# A nanobody interface with an Hpt domain-containing protein

The target was an Hpt domain-containing protein from Zooshikella.

Target sequence: MEHIDLAALQELQEVMEDEYNQLVETFIRDSEQRIAAMDEALAEHDAEQMRELAHSLKGSCLNMFITPLAHLAREIENLARERQLEPISPLILGLQQEFKTVSRLLKETLTD

Starting nanobody, numbered sequentially rather than by an antibody scheme: EVQLVESGGGLVQAGGSLRLSCVASGITISDIVLAWYRQPPGNERDWVATIVAVEKAYADSVKGRFTVSRDNAKNTLYLQMNSLEPEDTATYYCWDAYTQIWGQGTLVTVSS

Predicted complex (target, then binder):
């Protein structure tokens, strides 16, 4: 299974040149913060905050060609919009596991 | 091509049991988030159960009666349904969060 479209990411890297590493590092930091905030939103039963976090994460993943992570975020966004929080907890677990894989792969694309 | 094919549905009396199967092809199920949903006649789709690695989650309406499991060697997701009630009557679908592929569904009818 392809976690990231690496061919598309390589094209982005060629366009960004010296700024690519900062793009990746910013994505990882922001995504880490959003995912952590989802745990808090779930604990507080805050469906609106969950929807906003999931929407933002989905957008960032699509811009970086990270389709499986974007799909998980989209489902969380959909459930939060309908205020159906029950099924979100296991999806956050899946999101955390996928993000760990994606983060490792992105770091491997960094240049010194 | 990714396909999910459900089977094992049928007519059963209240209090009975059924085991549903979802056989996957074109994808390895050990690495993904899988769920069961159901659609009662004339109603919207409801979440039933999700499995993420070894973690399992259930809708409140089925807790203690239904068990989701995965057999990686057979590339198959299961739903064991015990103590069936007429309210469990629905078409049951398996779903893969990563590809967002649905199965074709299998009908469960629980009588009297």
């Amino acid at each position: 299974m392809e976690h990231i479209d690496l061919a598309a990411l390589q094209e982005l890297q060629e366009v960004m040149e010296d700024e690519y590493n900062q793009l990746v590092e910013t994505f990882i930091r922001d995504s880490e913060q959003r995912i952590a905030a989802m745990d808090e939103a779930l604990a507080e039963h805050d469906a609106e905050q969950m929807r906003e976090l999931a929407h933002s994460l989905k957008g960032s993943c699509l811009n970086m060609f990270i389709t499986p992570l974007a799909h998980l975020a989209r489902e969380i966004e959909n459930l939060a919009r309908e205020r159906q929080l029950e099924p979100i907890s296991p999806l956050i677990l899946g999101l955390q596991q996928e993000f760990k894989t994606v983060s490792r792969l992105l770091k491997e694309t960094l240049t010194d | 091509e990714v396909q999910l094919v459900e089977s094992g549905g049928g007519l059963v009396q209240a209090g009975g049991s059924l085991r549903l199967s979802c056989v996957a092809s074109g994808i390895t199920i050990s690495d993904i988030v899988l769920a069961w949903y159901r659609q009662p006649p004339g109603n919207e789709r409801d979440w039933v159960a999700t499995i993420v690695a070894v973690e399992k989650a259930y809708a409140d309406s089925v807790k203690g009666r239904f068990t989701v499991s995965r057999d990686n060697a057979k590339n198959t997701l299961y739903l064991q349904m015990n103590s069936l009630e007429p309210e469990d009557t629905a078409t049951y679908y398996c779903w893969d969060a990563y590809t967002q592929i649905w199965g074709q569904g299998t009908l469960v009818t629980v009588s009297s």

The structures and outcomes described here were computed, and although plausible, they remain predictions untested by experiment.

## The surface around the target's Leu72 and Glu75

The first design carried Trp95Ala in the binder's CDR3, where the tryptophan had lain against the target's Glu75. It was predicted to be strongly deleterious relative to the starting nanobody, which remained the parent sequence. The model could no longer place the binder reliably, probably because a methyl group could not replace the broad surface of an indole ring.

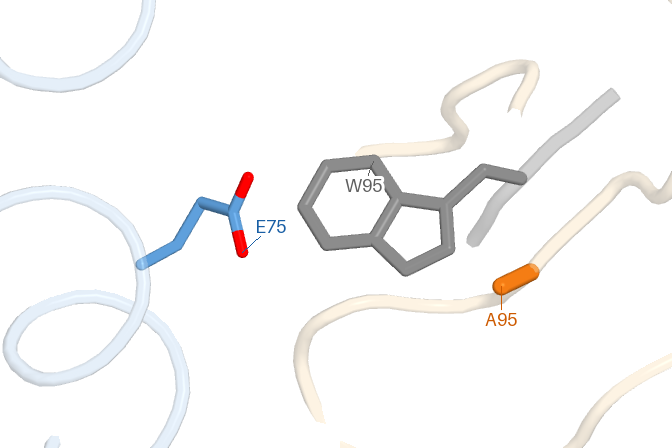
Trp95Ala is shown near the target's Glu75, with the old side chain in gray, the new one in orange and target residues in blue. Each close-up shows one of several predicted models, with close polar atoms joined by dashes; a bond that most other predictions lack is treated as absent in the text.

Val33Tyr replaced a CDR1 residue that rested on the target's Leu72. This design came out far behind in the prediction, and no dependable arrangement of the complex emerged. A space suited to valine may have had too little room for a phenol ring.

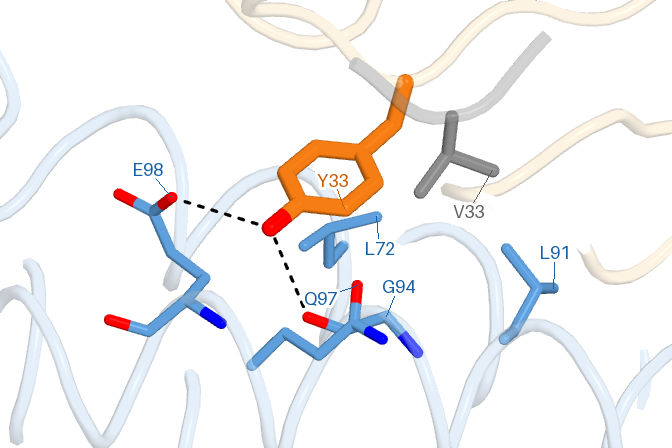
Val33Tyr is shown with the target's Leu72, Leu91, Gly94, Gln97 and Glu98.

Ala59Pro in CDR2 was combined with Ala97Tyr in CDR3. Ala59 had only grazed the target's Glu86, and Ala97 the target's His71 and Leu72. The pair was predicted to impair binding severely, and the binder's position became uncertain. Proline could have strained the backbone, or tyrosine could have crowded the interface, but their effects were not separated.

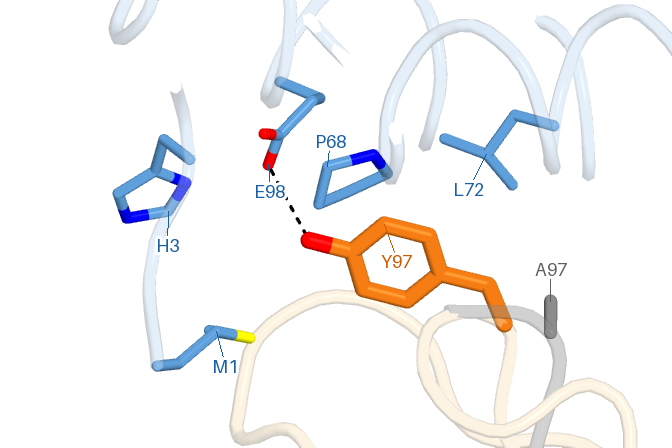
Ala97Tyr is shown with the target's Met1, His3, Pro68, Leu72 and Glu98.

## CDR2 and CDR3 on the target's helices

The next design joined Ala57His in CDR2 to Gln100Gly in CDR3. Ala57 had touched the target's Pro90, while Gln100 had leaned on the target's His71 and hydrogen-bonded to its Arg74. The combination was predicted to be beneficial and became the parent sequence.

His57 kept the Pro90 contact, and the backbones of the binder's Gly100 and Thr99 now hydrogen-bonded to His71. The target's Leu72 gained a contact with the binder's Ala97 and lost one with its Tyr98. An imidazole may have covered the proline better than a methyl group, and glycine may have let CDR3 settle differently, but neither substitution was tested alone.

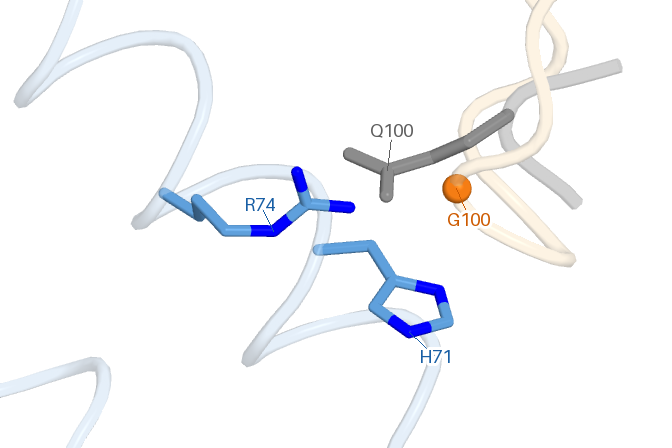
Gln100Gly is shown with the target's His71 and Arg74.

Val52Thr and Thr99Val were then made together. In CDR2, Val52 had sat against the target's Pro90 and Leu93, and in CDR3, Thr99 had supplied a backbone hydrogen bond to the target's His71. The prediction was strongly unfavorable, with no trustworthy model of the complex. Both substitutions roughly preserved shape while exchanging methyl and hydroxyl groups, suggesting that polarity mattered at one or both sites.

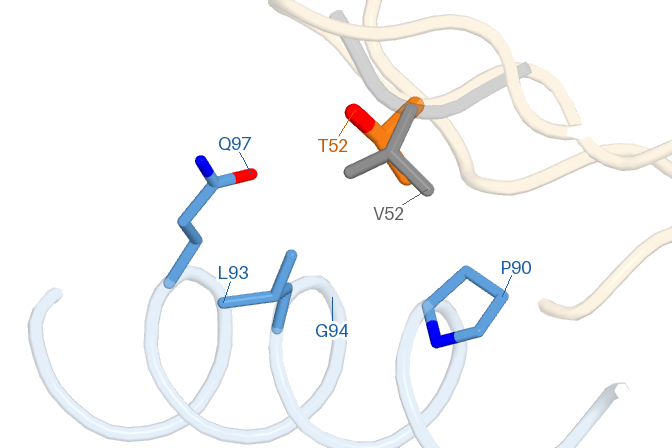
Val52Thr is shown with the target's Pro90, Leu93, Gly94 and Gln97.

Another design paired Glu55Phe, at a CDR2 residue that just brushed the target's Leu93, with Thr99Lys, at the residue whose backbone bonded to the target's His71. It was predicted to be highly damaging. The binder's placement was too uncertain to reveal new contacts, so the harm could not be traced to the aromatic ring, the long lysine or the added positive charge.

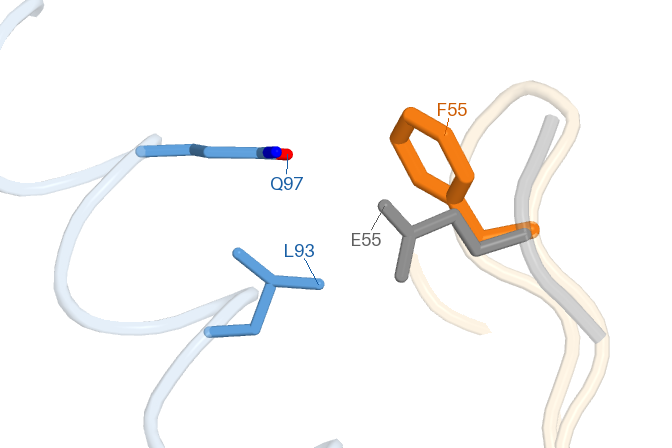
Glu55Phe is shown with the target's Leu93 and Gln97, the variant overlaid on the parent's pose.

Gly100Ala added a methyl group to the binder where the glycine backbone had hydrogen-bonded to the target's His71. It was predicted to be neutral, and the parent sequence was retained. Alanine nestled against His71, while the backbone bonds from positions 99 and 100 disappeared. The new packing may have offset their loss, or the bonds may have contributed little.

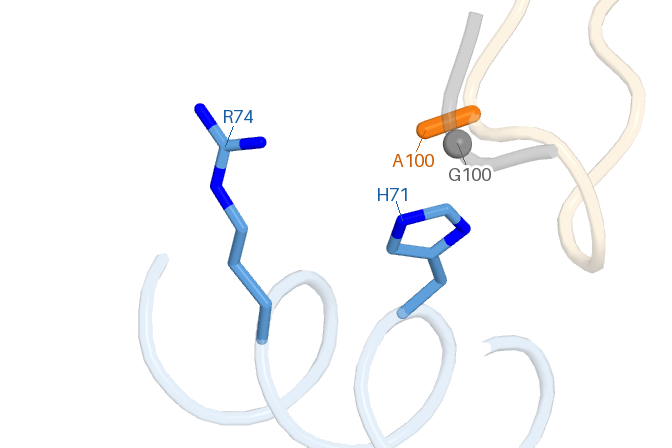
Gly100Ala is shown with the target's His71 and Arg74.

Val52Thr was next combined with Ala53Thr. These CDR2 neighbors had differed in their reach, Val52 meeting the target's Pro90 and Leu93 and Ala53 only skimming its Gln97. The design fell far behind the parent sequence in the prediction. Thr53 hydrogen-bonded to Gln97 and the binder's Val33 reached the target's Gly94, but Thr52 had only faint contact with Pro90, Gly94 and Gln97. The new bond apparently could not make up for the lost nonpolar packing.

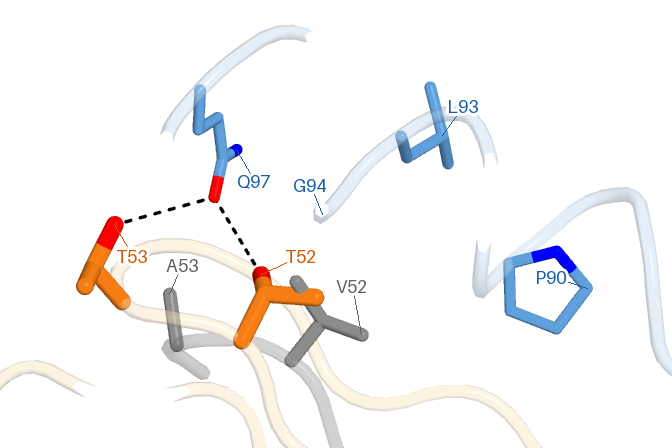
Val52Thr and Ala53Thr are shown with the target's Pro90, Leu93, Gly94 and Gln97.

Trp95Ile exchanged the binder's tryptophan, which by now contacted the target's Leu91 as well as Glu75, for a branched aliphatic residue. Binding was predicted to be greatly impaired, and, as with alanine, the model found no convincing way to seat the binder. Hydrophobicity alone seemed insufficient, and the size or flatness of the indole probably mattered.

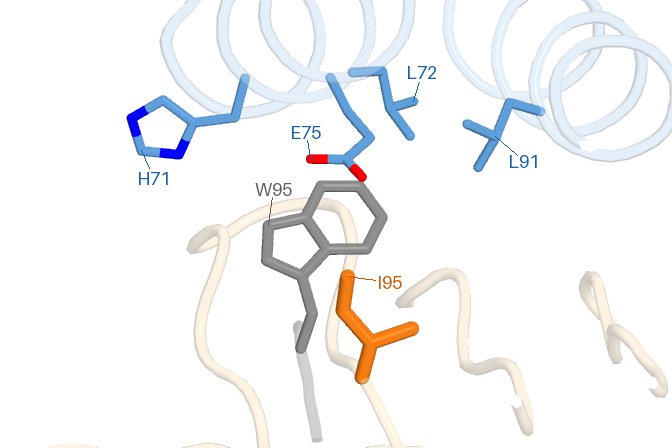
Trp95Ile is shown with the target's His71, Leu72, Glu75 and Leu91.

## The target's Pro90 patch and His71 edge

His57Asp put a carboxylate in place of the binder's ring that lay on the target's Pro90. This was predicted to be strongly deleterious. Asp57 still touched the proline, but the binder's Val52 shifted from Pro90 to the target's Gly94. A small charged group was presumably a poor cover for a nonpolar ring, and the neighboring packing may have suffered with it.

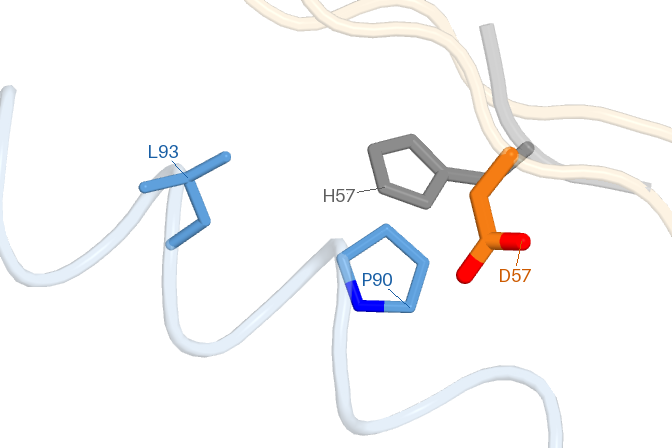
His57Asp is shown with the target's Pro90 and Leu93.

Tyr58Gly removed the side chain of a CDR2 residue in marginal contact with the target's Glu86. The substitution was predicted to be tolerated but offered no clear gain, and it was not carried forward. Gly58 stayed at the margin, suggesting that the ring had contributed little to recognition. Elsewhere, the binder's Ile32 and Tyr98 gained contacts with the target's Met1 and Leu72, respectively, while hydrogen bonds from the binder's Tyr37 to Glu75 and Gly100 to His71 were lost.

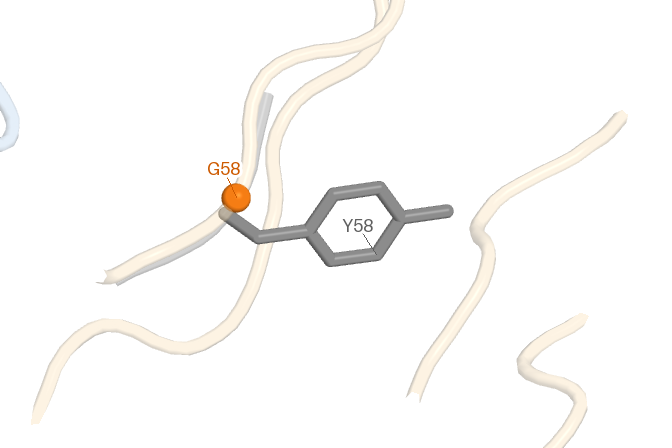
Tyr58Gly is shown with no target residue near enough to be drawn.

His57Gly deleted the binder's side chain over the target's Pro90 altogether. The prediction placed it far behind the parent sequence. Gly57 made no lasting contact, the binder's Val52 again left Pro90, and both Val52 and Val33 met the target's Gly94. Together with the aspartate design, this suggested that histidine both covered the proline and helped hold CDR2 in position.

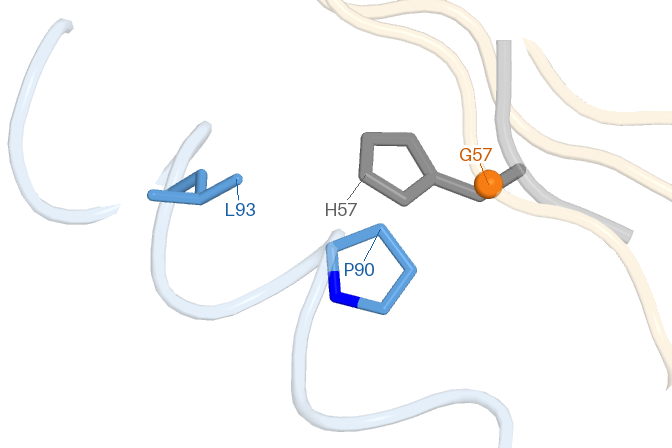
His57Gly is shown with the target's Pro90 and Leu93.

Gly100Leu introduced a bulkier residue where the binder's backbone had bonded to the target's His71. Its predicted effect was neutral, leaving the parent sequence in place. Leu100 lay against His71 and Arg74, and the binder's Tyr98 displaced its Ala97 as a partner of the target's Leu72. The hydrogen bonds from positions 99 and 100 to His71 were lost, as was that from the binder's Tyr37 to the target's Glu75. Position 100 appeared to have room for side chains without profiting from them.

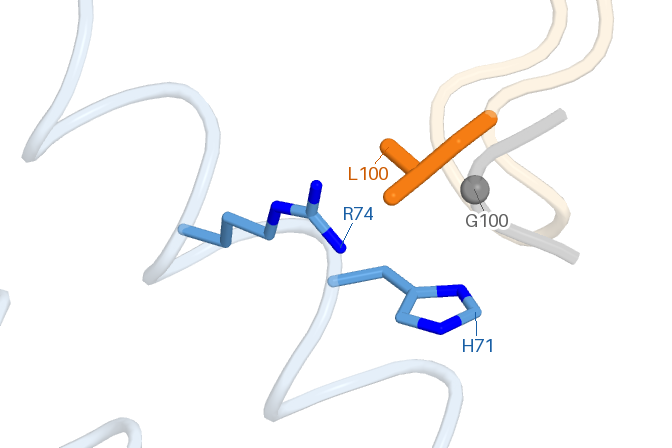
Gly100Leu is shown with the target's His71 and Arg74.

Val52Thr was then examined alone, at the binder position that bridged the target's Pro90 and Leu93. It was predicted to be severely damaging. Thr52 merely grazed Pro90, Gly94 and Gln97, and the binder's Val33 picked up a contact with Gly94. A hydroxyl group was probably costly to bury on this nonpolar patch, and this substitution could by itself have accounted for the poor predictions of both earlier designs that contained it.

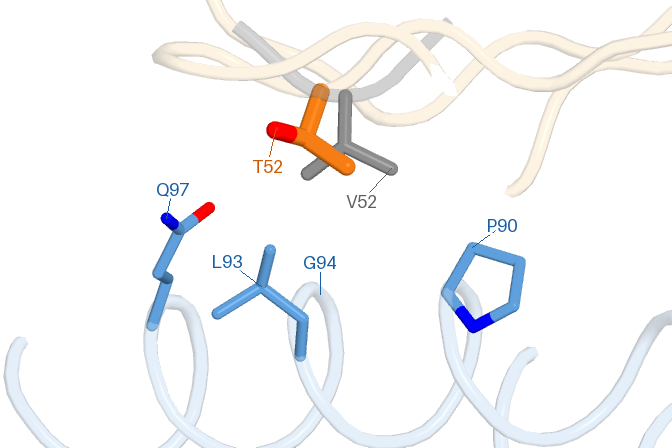
Val52Thr is shown with the target's Pro90, Leu93, Gly94 and Gln97.

## The target's N-terminus and the adjoining helical surface

Thr50Gly in CDR2 was paired with Tyr98His in CDR3. Thr50 had rested on the target's Pro90. Tyr98 had contacted the target's Met1, His3 and Pro68, hydrogen-bonding to the backbones of Met1 and His3 and, through its own backbone, to His71. The design was predicted to impair binding.

His98 kept the contacts with Met1, Pro68 and His71 and bonded to the backbone of the target's Glu2, but no longer reached His3. Gly50 made no persistent contact, and the binder's Trp47 lost its packing against the target's Glu86. Reduced coverage at either site could have been responsible.

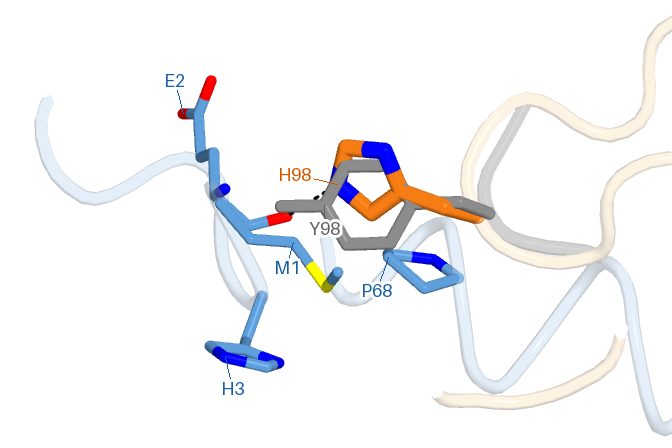
Tyr98His is shown with the target's Met1, Glu2, His3 and Pro68.

Val33Ile and Thr99Arg enlarged the binder residues that met the target's Leu72 and His71, respectively. This pair came out behind in the prediction. Ile33 reached Gly94 as well as Leu72, whereas Arg99 only brushed Met1 and His71. The backbone bonds from positions 99 and 100 to His71 vanished, along with the bond from the binder's Tyr37 to the target's Glu75, and Leu72 touched the binder's Tyr98 instead of Ala97. A disturbed CDR3 was one plausible cause, although extra bulk at position 33 could not be excluded.

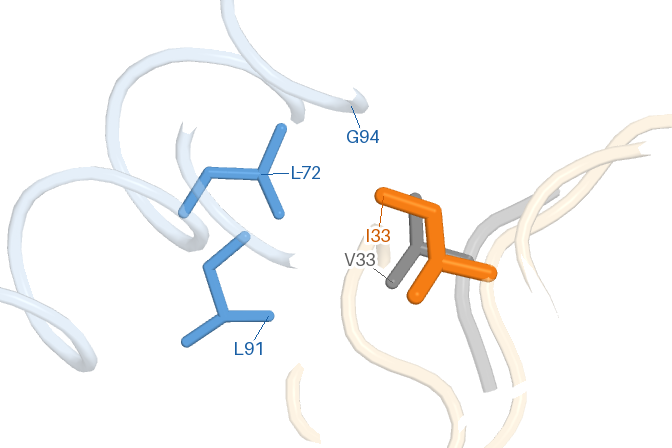
Val33Ile is shown with the target's Leu72, Leu91 and Gly94.

Ala97Gly removed the CDR3 methyl group that lay against the target's Leu72. It was predicted to improve binding, and the design became the parent sequence. Gly97 made only light contact with the target's Pro68, His71 and Leu72, and the binder's Gly100 lost its bond to His71. These contacts did not explain the gain. Glycine may have relieved crowding or allowed a more comfortable backbone conformation.

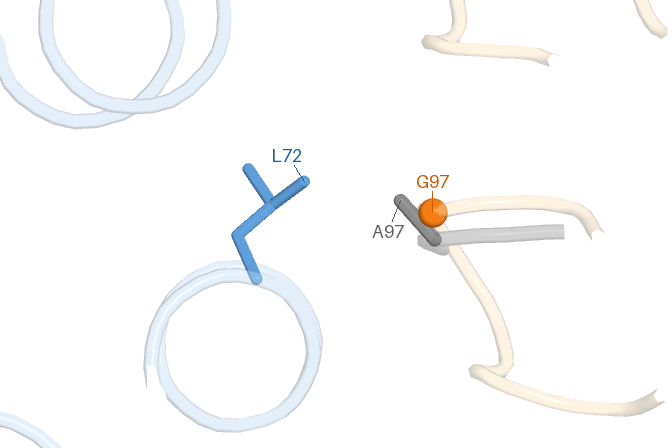
Ala97Gly is shown with the target's Leu72.

Val52Ile added one carbon to the binder's side chain on the target's Pro90 and Leu93. The substitution was predicted to be deleterious, even though Ile52 kept both contacts and also reached Gly94. Since the polar threonine had also fared poorly, the site seemed to select for size as well as nonpolar character.

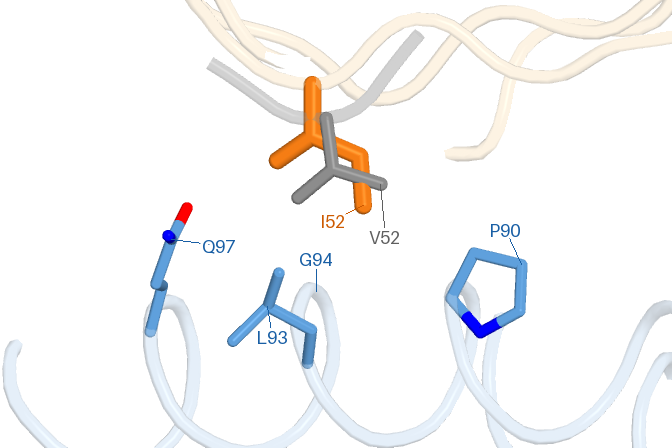
Val52Ile is shown with the target's Pro90, Leu93, Gly94 and Gln97.

Val52Met was combined with Tyr98Gln. The binder's Val52 had covered the target's Pro90 and Leu93, while Tyr98 had lain along Met1, Glu2 and Pro68, with hydrogen bonds to the Glu2 backbone and to His71. The design was predicted to be highly damaging, and no credible binding geometry was obtained. Methionine may have been too long for its site, or glutamine too slender to replace an aromatic ring, or both.

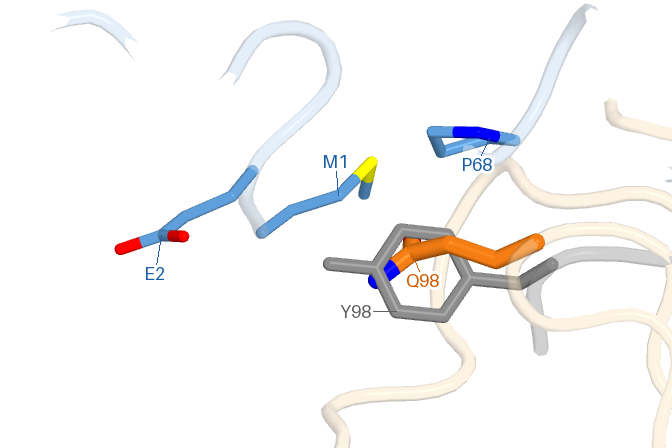
Tyr98Gln is shown with the target's Met1, Glu2 and Pro68.

## The interface as a whole

The best design carried Ala57His, Ala97Gly and Gln100Gly. It came out far ahead of the starting nanobody in the prediction, and its interface was modelled with confidence.

Final sequence: EVQLVESGGGLVQAGGSLRLSCVASGITISDIVLAWYRQPPGNERDWVATIVAVEKHYADSVKGRFTVSRDNAKNTLYLQMNSLEPEDTATYYCWDGYTGIWGQGTLVTVSS

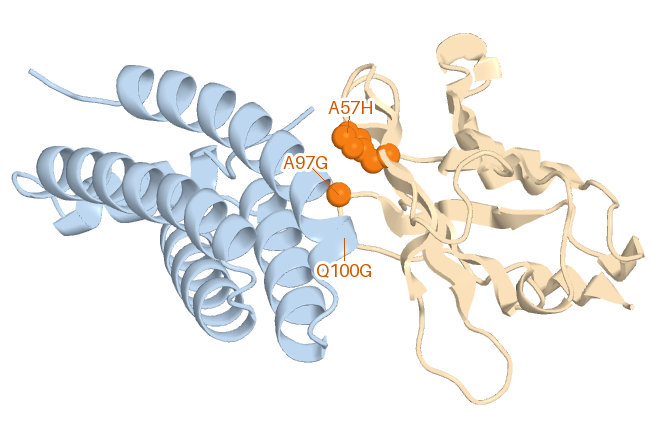
The final complex is shown with the target in pale blue, the binder in pale orange and the side chains that differ from the start as orange spheres.

The predictions favored a closely fitted cover for the target's Pro90 and Leu93. The binder's Val52 was preferred to both a polar replacement and a larger one, and His57 to aspartate or glycine. Thr50 also contacted Pro90, although it was never varied alone. Nearby, the model favored the large aromatic Trp95 against the target's Glu75 and Leu91, and the compact Val33 against its Leu72.

In CDR3, glycine was favored at position 97, whereas position 100 accepted glycine, alanine or leucine in the designs that compared them. In the final model, the binder's Tyr98 lay against the target's N-terminus and Pro68, the backbones of Tyr98 and Thr99 bonded to the target's His71, and that of Gly100 bonded to its Arg74. Every design that changed Tyr98 or Thr99 fell behind, but each carried a second substitution, so the case for keeping them was less direct.

The binder's framework contributed Tyr37 against the target's Glu75, Trp47 against Glu86 and Pro87, and backbone hydrogen bonds from Arg45 to Gln84 and from Asp60 to Glu86. None of these residues was varied, and the like charges of the binder's Glu44 and Asp60 near the target's Glu82 and Glu86 also went untested.

Overall, the predictions favored keeping Val33, Val52, His57 and Trp95 alongside a glycine at position 97. They argued against shrinking the tryptophan, putting a bulky ring at position 33, placing a hydroxyl at position 52 or a carboxylate at position 57, and enlarging a side chain merely to touch more of the target.